# Changing a minibinder against a single-strand DNA-binding protein

The target is a single-strand DNA-binding protein from Geodermatophilaceae, or possibly one domain of it. The site considered here spans several strands, their neighbouring loops and a stretch near the C-terminus.

Target sequence: MSVAVIDRNTVVLRGRMSAPAELTSLPSGDTLVSFRIVVRRPEPRARGQSVDVLTCITYDRALQRRVAAWEAGEVIEVEGALQRRFWRTPGGTASVCEVNCRRGRKVPRASGATKAPRAERTGQSR

Starting binder, 81 residues: EVEVRLRLSEKLARDIARLARENKDLSVSYLPDNTLEIRASSLQDLDYFFASAQYYLGANLYISPDGKYVKVDGKKYEIKQ

Here is the predicted structure of the unmutated complex.
Amino acid sequence: MSVAVIDRNTVVLRGRMSAPAELTSLPSGDTLVSFRIVVRRPEPRARGQSVDVLTCITYDRALQRRVAAWEAGEVIEVEGALQRRFWRTPGGTASVCEVNCRRGRKVPRASGATKAPRAERTGQSR
Amino acid sequence: EVEVRLRLSEKLARDIARLARENKDLSVSYLPDNTLEIRASSLQDLDYFFASAQYYLGANLYISPDGKYVKVDGKKYEIKQ
């Protein structure tokens, strides 16, 4: 029986897939698919990062099959929960934040647009 | 410190070199035959750069998930320490 959850943890990202997805077999026998999405910052600083490269994972088999077919540079949209993953290293415990995706799709392209658009590198626009 | 050498078309070499020179966490050398030598203090800095370059140039390039090579238009270039 599920208990109603009052907490909210939902992340929606739209951006470009930075590299092909990686498939990992877990000791449990389950499969984990991981990939990264590149998202432009809306107001990039002159002396700072203008994009964020964010890690996404999924345990959902149907989504894994779709993600495995997506290519680097593909415009995608994903929805999931922001989670912190911990593991042990010789130097102690390490962690990263990842989006555990439940849904994802390729974003339809406009007719005649076959290349990713070039973004302004400085990003300044009012 | 990590390093990769990319032998590219003239247009792509110029575009990547321009982006790399704007990145304070990298150094780039433009060598003969449109070969770029890109150095960074960490694999993470190199990864960020290539993800950014893919985004801004719309180029078919990325760092492999295992961090061993950069792939550009299907060709692999080994990342060295």

Every structure and every effect on binding described here comes from a model's predictions, and none is measured. Each step changes the binder and is compared with the running best, initially the starting design, which has no reliable placement on the target.

## Step 1: leucine 61 to isoleucine

Predicted binding is weaker. The change moves a side-chain branch closer to the backbone in the binder's fourth strand. Neither version docks reliably, so contacts cannot explain the drop, and leucine stays.

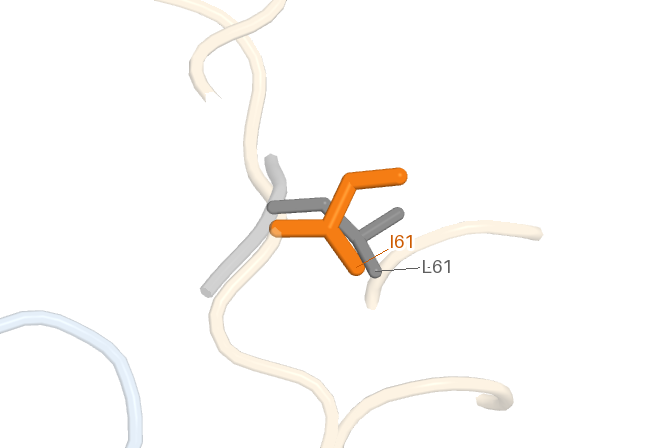
Leucine 61 to isoleucine, with no target residue close enough to draw; close-ups show old side chains in gray, new ones in orange and target residues in blue. Throughout, dashed lines are the polar contacts of just the one model drawn; the text follows the consensus of the predictions, so the two can differ.

## Step 2: tyrosine 55 to glutamate, proline 65 to asparagine

Predicted affinity is about the same. An aromatic ring in the binder's second helix becomes an acid, and a loop proline becomes more flexible and polar. The binder still finds no definite position, and neither change is kept.

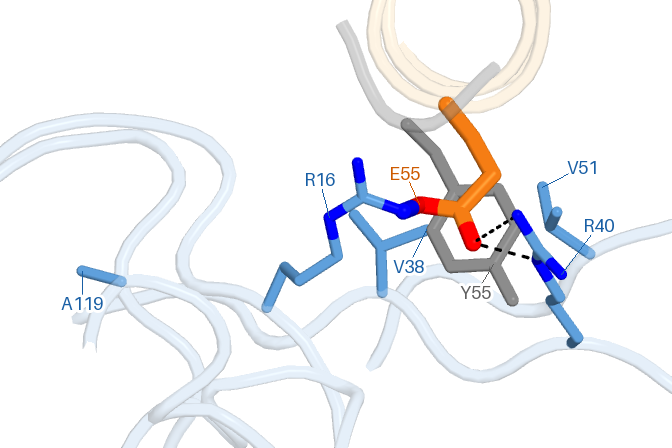
Tyrosine 55 to glutamate, with target Arg16, Val38, Arg40 and Val51.

## Step 3: tyrosine 55 to histidine

This change is predicted to destabilize the complex. Histidine offers a smaller, more polar ring, but there is no trustworthy interface in which to judge it. The starting design remains the running best.

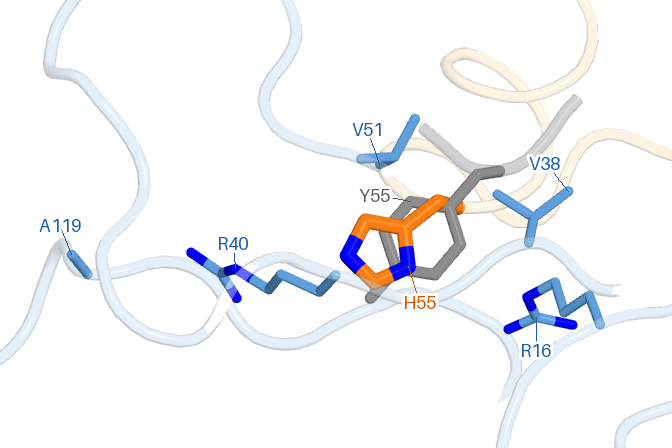
Tyrosine 55 to histidine, with target Arg16, Val38, Arg40 and Val51.

## Step 4: lysine 11 to arginine, glycine 58 to phenylalanine

The pair leaves predicted binding essentially unchanged. Arginine preserves a positive charge in the binder's first helix, while phenylalanine adds bulk to a loop. Docking remains uncertain, and both are set aside.

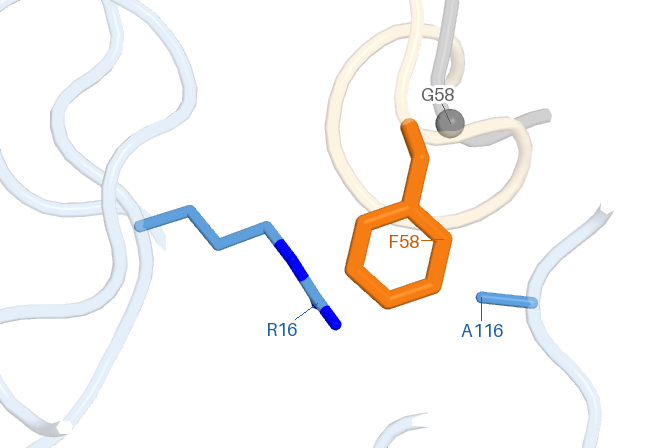
Glycine 58 to phenylalanine, with target Arg16 and Ala116.

## Step 5: lysine 11 to glutamate, proline 65 to lysine

Predicted affinity increases greatly, and the binder now takes a well-defined position. Its new loop residue Lys65 rests against the oppositely charged target Glu22, while Glu11 makes no consistent contact. Removing a positive charge at 11 may also suit this arginine-rich site, but the two effects cannot be separated. Both changes enter the running best.

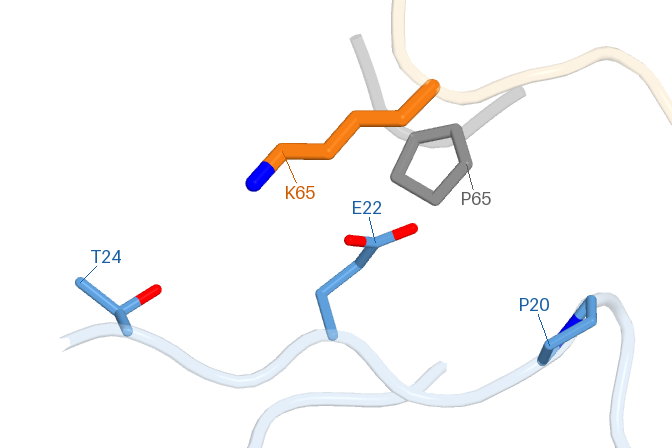
Proline 65 to lysine, with target Pro20, Glu22 and Thr24.

## Step 6: glutamine 54 to arginine, tyrosine 56 to phenylalanine

Predicted binding is much weaker, and the binder loses its defined placement. In the second helix, Gln54 had hydrogen-bonded to the backbone of target Met17 and touched Gly73, while Tyr56 had hydrogen-bonded to target Ser50 and lain against Val51. Arginine may be repelled by target Arg16, and phenylalanine lacks tyrosine's hydroxyl. Either could be responsible, and neither is kept.

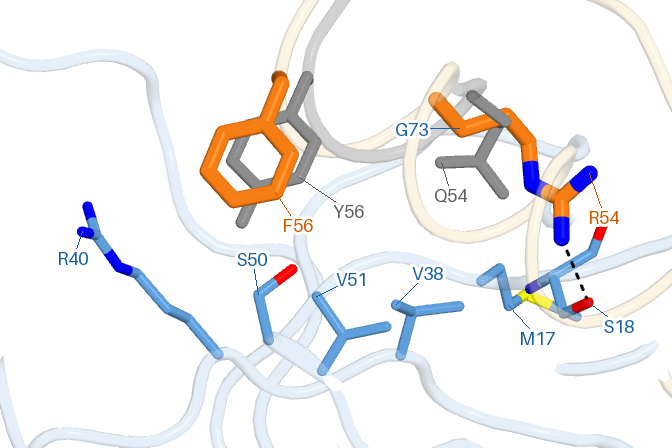
Glutamine 54 to arginine and tyrosine 56 to phenylalanine, with target Met17, Ser50, Val51 and Gly73.

## Step 7: lysine 65 to histidine

Predicted affinity decreases. Histidine still touches target Glu22, but the binder shifts. Its Ala51 gains contact with target Val38, and its Ile63 makes a backbone hydrogen bond to target Arg36. Meanwhile, binder Gln54 loses its bond to Met17 and Tyr56 leaves Val51. Shorter and mostly neutral, histidine is probably a poorer partner for glutamate, so lysine stays.

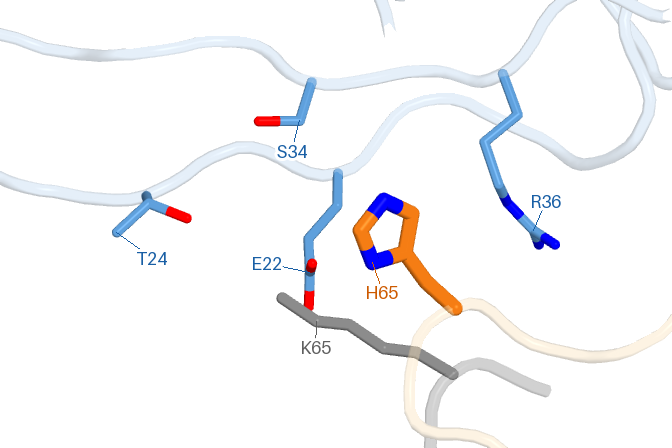
Lysine 65 to histidine, with target Glu22, Thr24, Ser34 and Arg36.

## Step 8: tyrosine 48 to phenylalanine, leucine 57 to phenylalanine

Together these are predicted to destabilize the complex severely, leaving no reliable docking. Both sit in the second helix. Tyr48 had lain against target Gln49 and Val51 and hydrogen-bonded to the backbone of Ser50 and Val51, whereas Leu57 had no consistent contact. The missing hydroxyl is a plausible cause, though extra bulk at 57 could disturb the binder itself. Both are dropped.

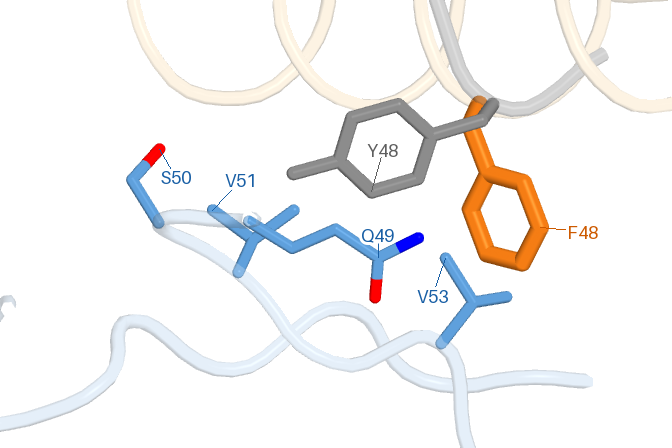
Tyrosine 48 to phenylalanine, laid onto the earlier design's pose, with target Gln49, Ser50, Val51 and Val53.

## Step 9: tyrosine 55 to tryptophan, leucine 61 to methionine

Predicted affinity falls sharply, and the binder's position becomes uncertain. Tyr55 had nestled among target Arg16, Val38, Arg40 and Val51, with a backbone hydrogen bond to Arg16. Leu61 had only grazed target Ser18. Tryptophan may fit the tyrosine's niche poorly, although methionine could share the blame. The running best stands.

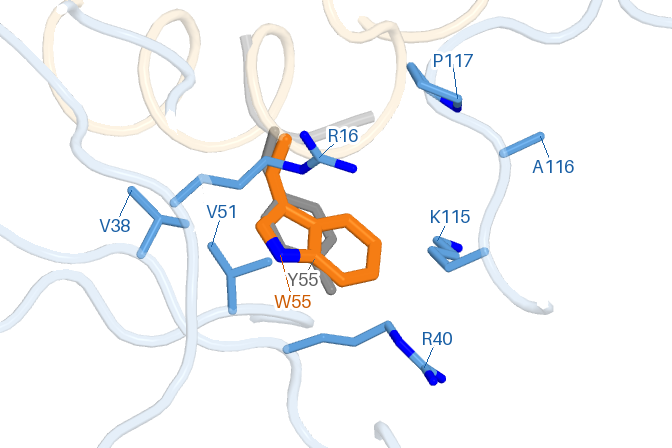
Tyrosine 55 to tryptophan, with target Arg16, Val38, Arg40 and Val51.

## Step 10: serine 52 to lysine, tyrosine 55 to glutamate

Predicted binding is far weaker, with no dependable placement. Binder Ser52 had only brushed target Ser50 and Val51, and a long lysine may crowd them. Glutamate could complement the target's arginines, but cannot replace the ring's broad packing surface. It also appeared in step 2 without a predicted cost, perhaps because there was then no settled interface to lose. Neither change is retained.

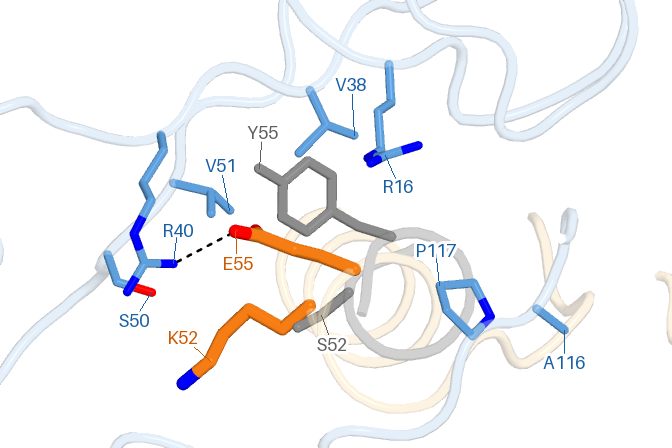
Tyrosine 55 to glutamate and serine 52 to lysine, with target Arg16, Val38, Arg40, Ser50 and Val51.

## Step 11: alanine 59 to isoleucine

This change is predicted to stabilize the complex. In the loop after the second helix, alanine had just reached target Gly73, and isoleucine lightly touches Ala72 as well. The binder shifts, letting its Gln54 hydrogen-bond to the backbone of Gly73 but bringing its Arg18 near the like-charged target Arg121. The gain may owe more to repositioning than to isoleucine's faint contacts. Ile59 joins the running best.

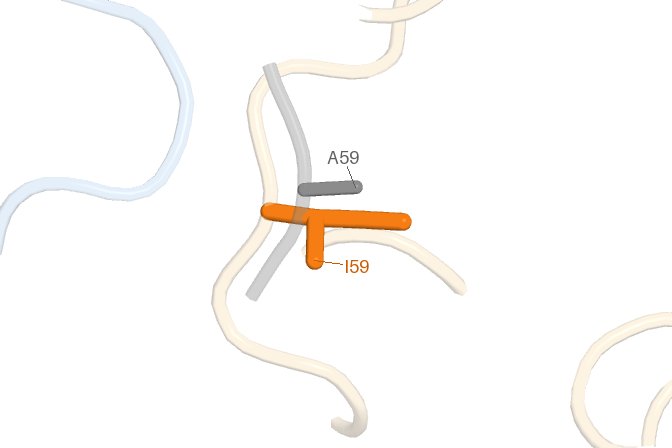
Alanine 59 to isoleucine, with no target residue close enough to draw.

## Step 12: aspartate 15 to glutamate, glutamine 54 to leucine

Predicted affinity increases. Position 15, in the first helix, has no consistent contact before or after. At 54, the hydrogen bond to target Gly73 gives way to leucine packing against target Arg16, Met17, Ser18, Ala72 and Gly73, suggesting that this patch suits a nonpolar side chain.

The binder also moves. Its Asn60 meets target Ala72, its Lys65 forms a salt bridge with Glu22, and its Arg18 draws away from Arg121. Leucine is the likelier contributor but is not tested alone, and both changes carry forward.

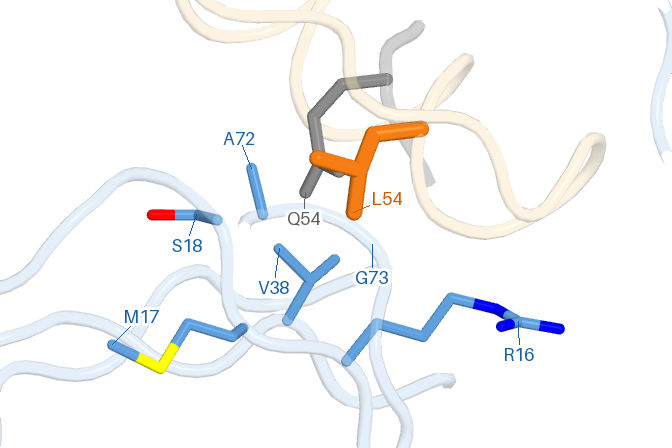
Glutamine 54 to leucine, with target Arg16, Met17, Ser18, Ala72 and Gly73.

## Step 13: aspartate 47 to proline

Predicted binding is much weaker, and the docking is no longer reliable. Binder Asp47 had formed a salt bridge with target Arg36. Proline removes that charge and may also distort the second helix, so the loss need not reflect the bridge alone. Aspartate stays.

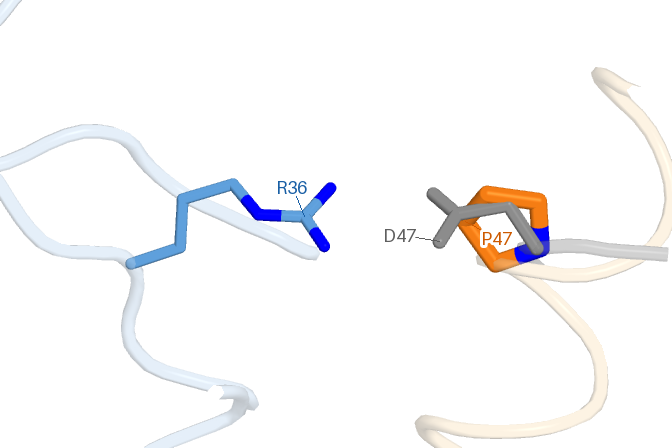
Aspartate 47 to proline, laid onto the earlier design's pose, with target Arg36.

## Step 14: leucine 12 to glutamate, isoleucine 59 to proline

The pair is predicted to destabilize the complex greatly, leaving the binder without a clear position. Leu12, in the first helix, had packed against target Pro117 and Arg118, and Ile59 had by now settled against target Ala116. Glutamate puts charge into a nonpolar contact, while proline constrains the loop. Either could loosen the hold on the target's C-terminal stretch, and both are discarded.

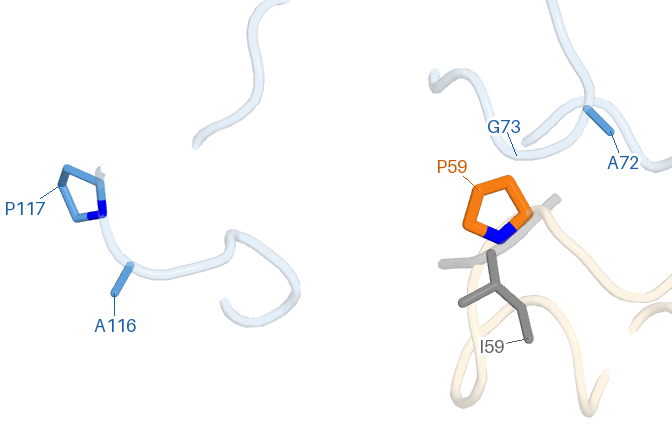
Isoleucine 59 to proline, with target Ala72, Gly73, Ala116 and Pro117.

## Step 15: leucine 8 to phenylalanine, isoleucine 59 to valine

Predicted affinity decreases steeply. Phenylalanine fails to keep the contact that loop residue Leu8 made with target Ala119, and the shorter Val59 grazes Pro117 instead of resting on Ala116. As the binder shifts, its Ala51 gains target Val38, but Leu54 loses Met17 and Ala72, and Tyr55 loses its backbone bond to Arg16. Side-chain shape seems to matter even among nonpolar residues. The running best is unchanged.

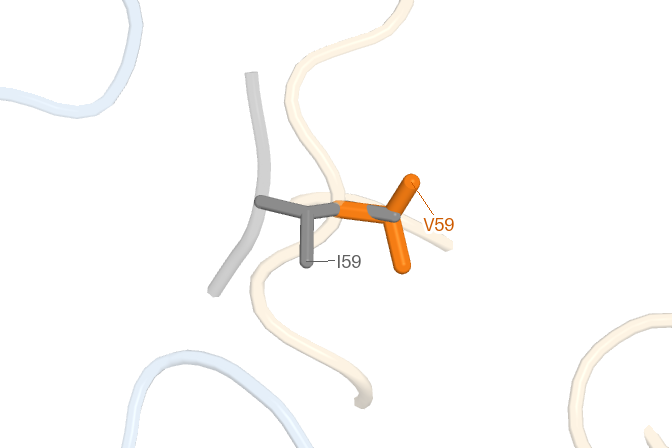
Isoleucine 59 to valine, with the old binder laid onto the new pose and no target residue close enough to draw.

## Step 16: tyrosine 48 to phenylalanine

Predicted binding is far weaker. The ring still lies against target Gln49 and Val51, but the hydrogen bonds to the backbone of Ser50 and Val51 disappear, and binder Leu54 loses target Met17. Unlike step 8, this isolates the removal of one hydroxyl, suggesting that its bonds help anchor the helix. Tyrosine is retained.

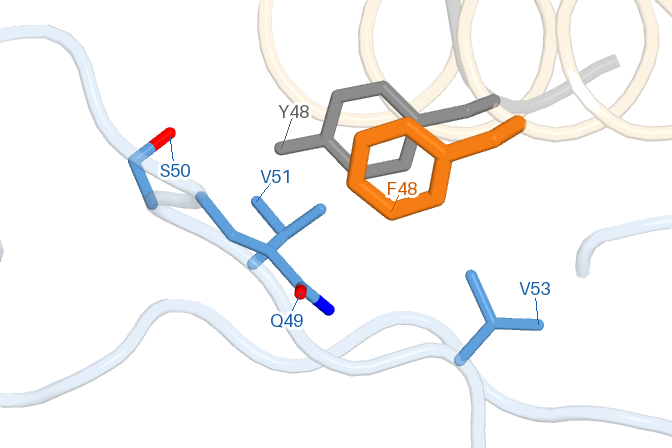
Tyrosine 48 to phenylalanine, with target Gln49, Ser50, Val51 and Val53.

## Step 17: glutamate 11 to leucine, glutamate 15 to proline

Predicted affinity drops a long way. Binder Glu11 had come to rest on target Pro117, a contact leucine does not keep, and position 15 still has no consistent partner. The binder shifts, its Ala51 gaining target Val38 while Leu54 loses Met17 and Tyr55 loses its backbone bond to Arg16. Proline may kink the first helix, and removing two acids may matter near the target's arginines. Neither change is kept.

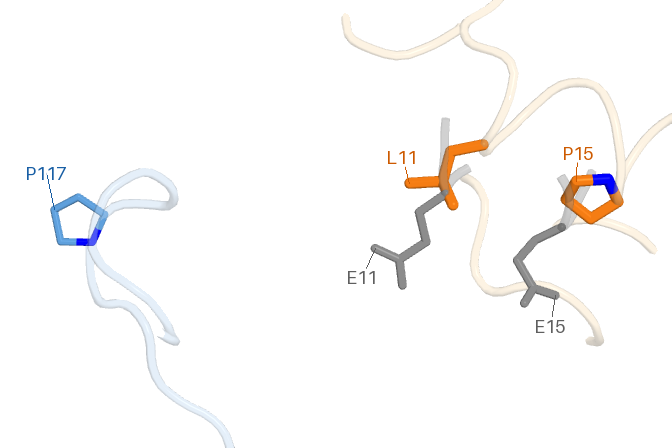
Glutamate 11 to leucine and glutamate 15 to proline, with target Pro117.

## Step 18: glutamate 15 to glutamine, leucine 54 to tryptophan

These changes are predicted to destabilize the complex markedly, and reliable docking is lost. Glutamine neutralizes a residue with no consistent target contact. Tryptophan may be too large for the space leucine filled between target Arg16 and Gly73, though its effect is not isolated. Both are set aside.

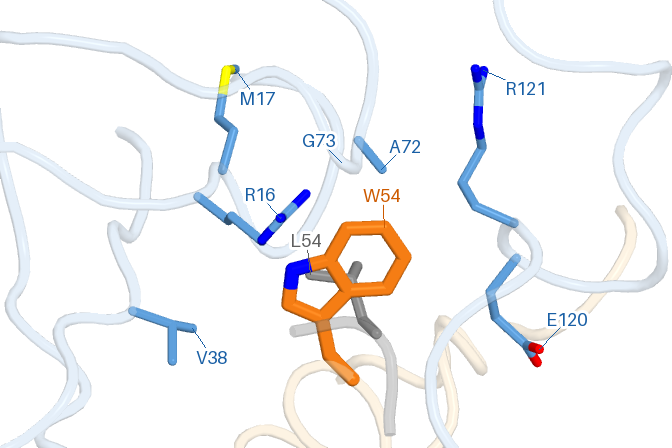
Leucine 54 to tryptophan, with target Arg16, Met17, Ala72 and Gly73.

## The overall best design

The best design comes from step 12 and carries Glu11, Glu15, Leu54, Ile59 and Lys65. Its predicted binding is far stronger than that of the start, and its interface is modelled with confidence.

Final sequence: EVEVRLRLSEELAREIARLARENKDLSVSYLPDNTLEIRASSLQDLDYFFASALYYLGINLYISKDGKYVKVDGKKYEIKQ

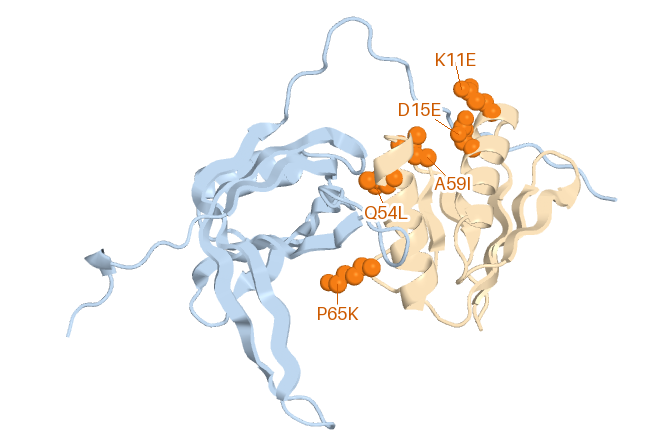
The final complex, with the target pale blue, the binder pale orange and side chains that differ from the start as orange spheres.

## What this target wants from a binder

The predictions favor an interface centred on the binder's second helix. Position 48 needs tyrosine's hydroxyl for the backbone of target Ser50 and Val51, where Tyr56 also makes contact. Position 55 suits a tyrosine lying among target Arg16, Val38, Arg40 and Val51, and position 54 a medium-sized nonpolar residue beside Met17 and Ala72. Two salt bridges add support: binder Asp47 with target Arg36, and binder Lys65 with target Glu22.

Along the target's C-terminal stretch, from Ala116 to Ala119, the predictions favor keeping binder Leu8, Glu11, Leu12 and Ile59. Binder Ser9 hydrogen-bonds to the backbone of target Arg118, and binder Tyr62 covers target Ala19, Pro20 and Ala72, but neither is varied here.

The predictions argue against removing the hydroxyl at 48, using histidine at 65 or placing proline at 47. With less certainty, because these changes come in pairs, they also disfavor arginine or tryptophan at 54, tryptophan or glutamate at 55, a charge at 12, a ring at 8, proline at 15, and valine or proline at 59.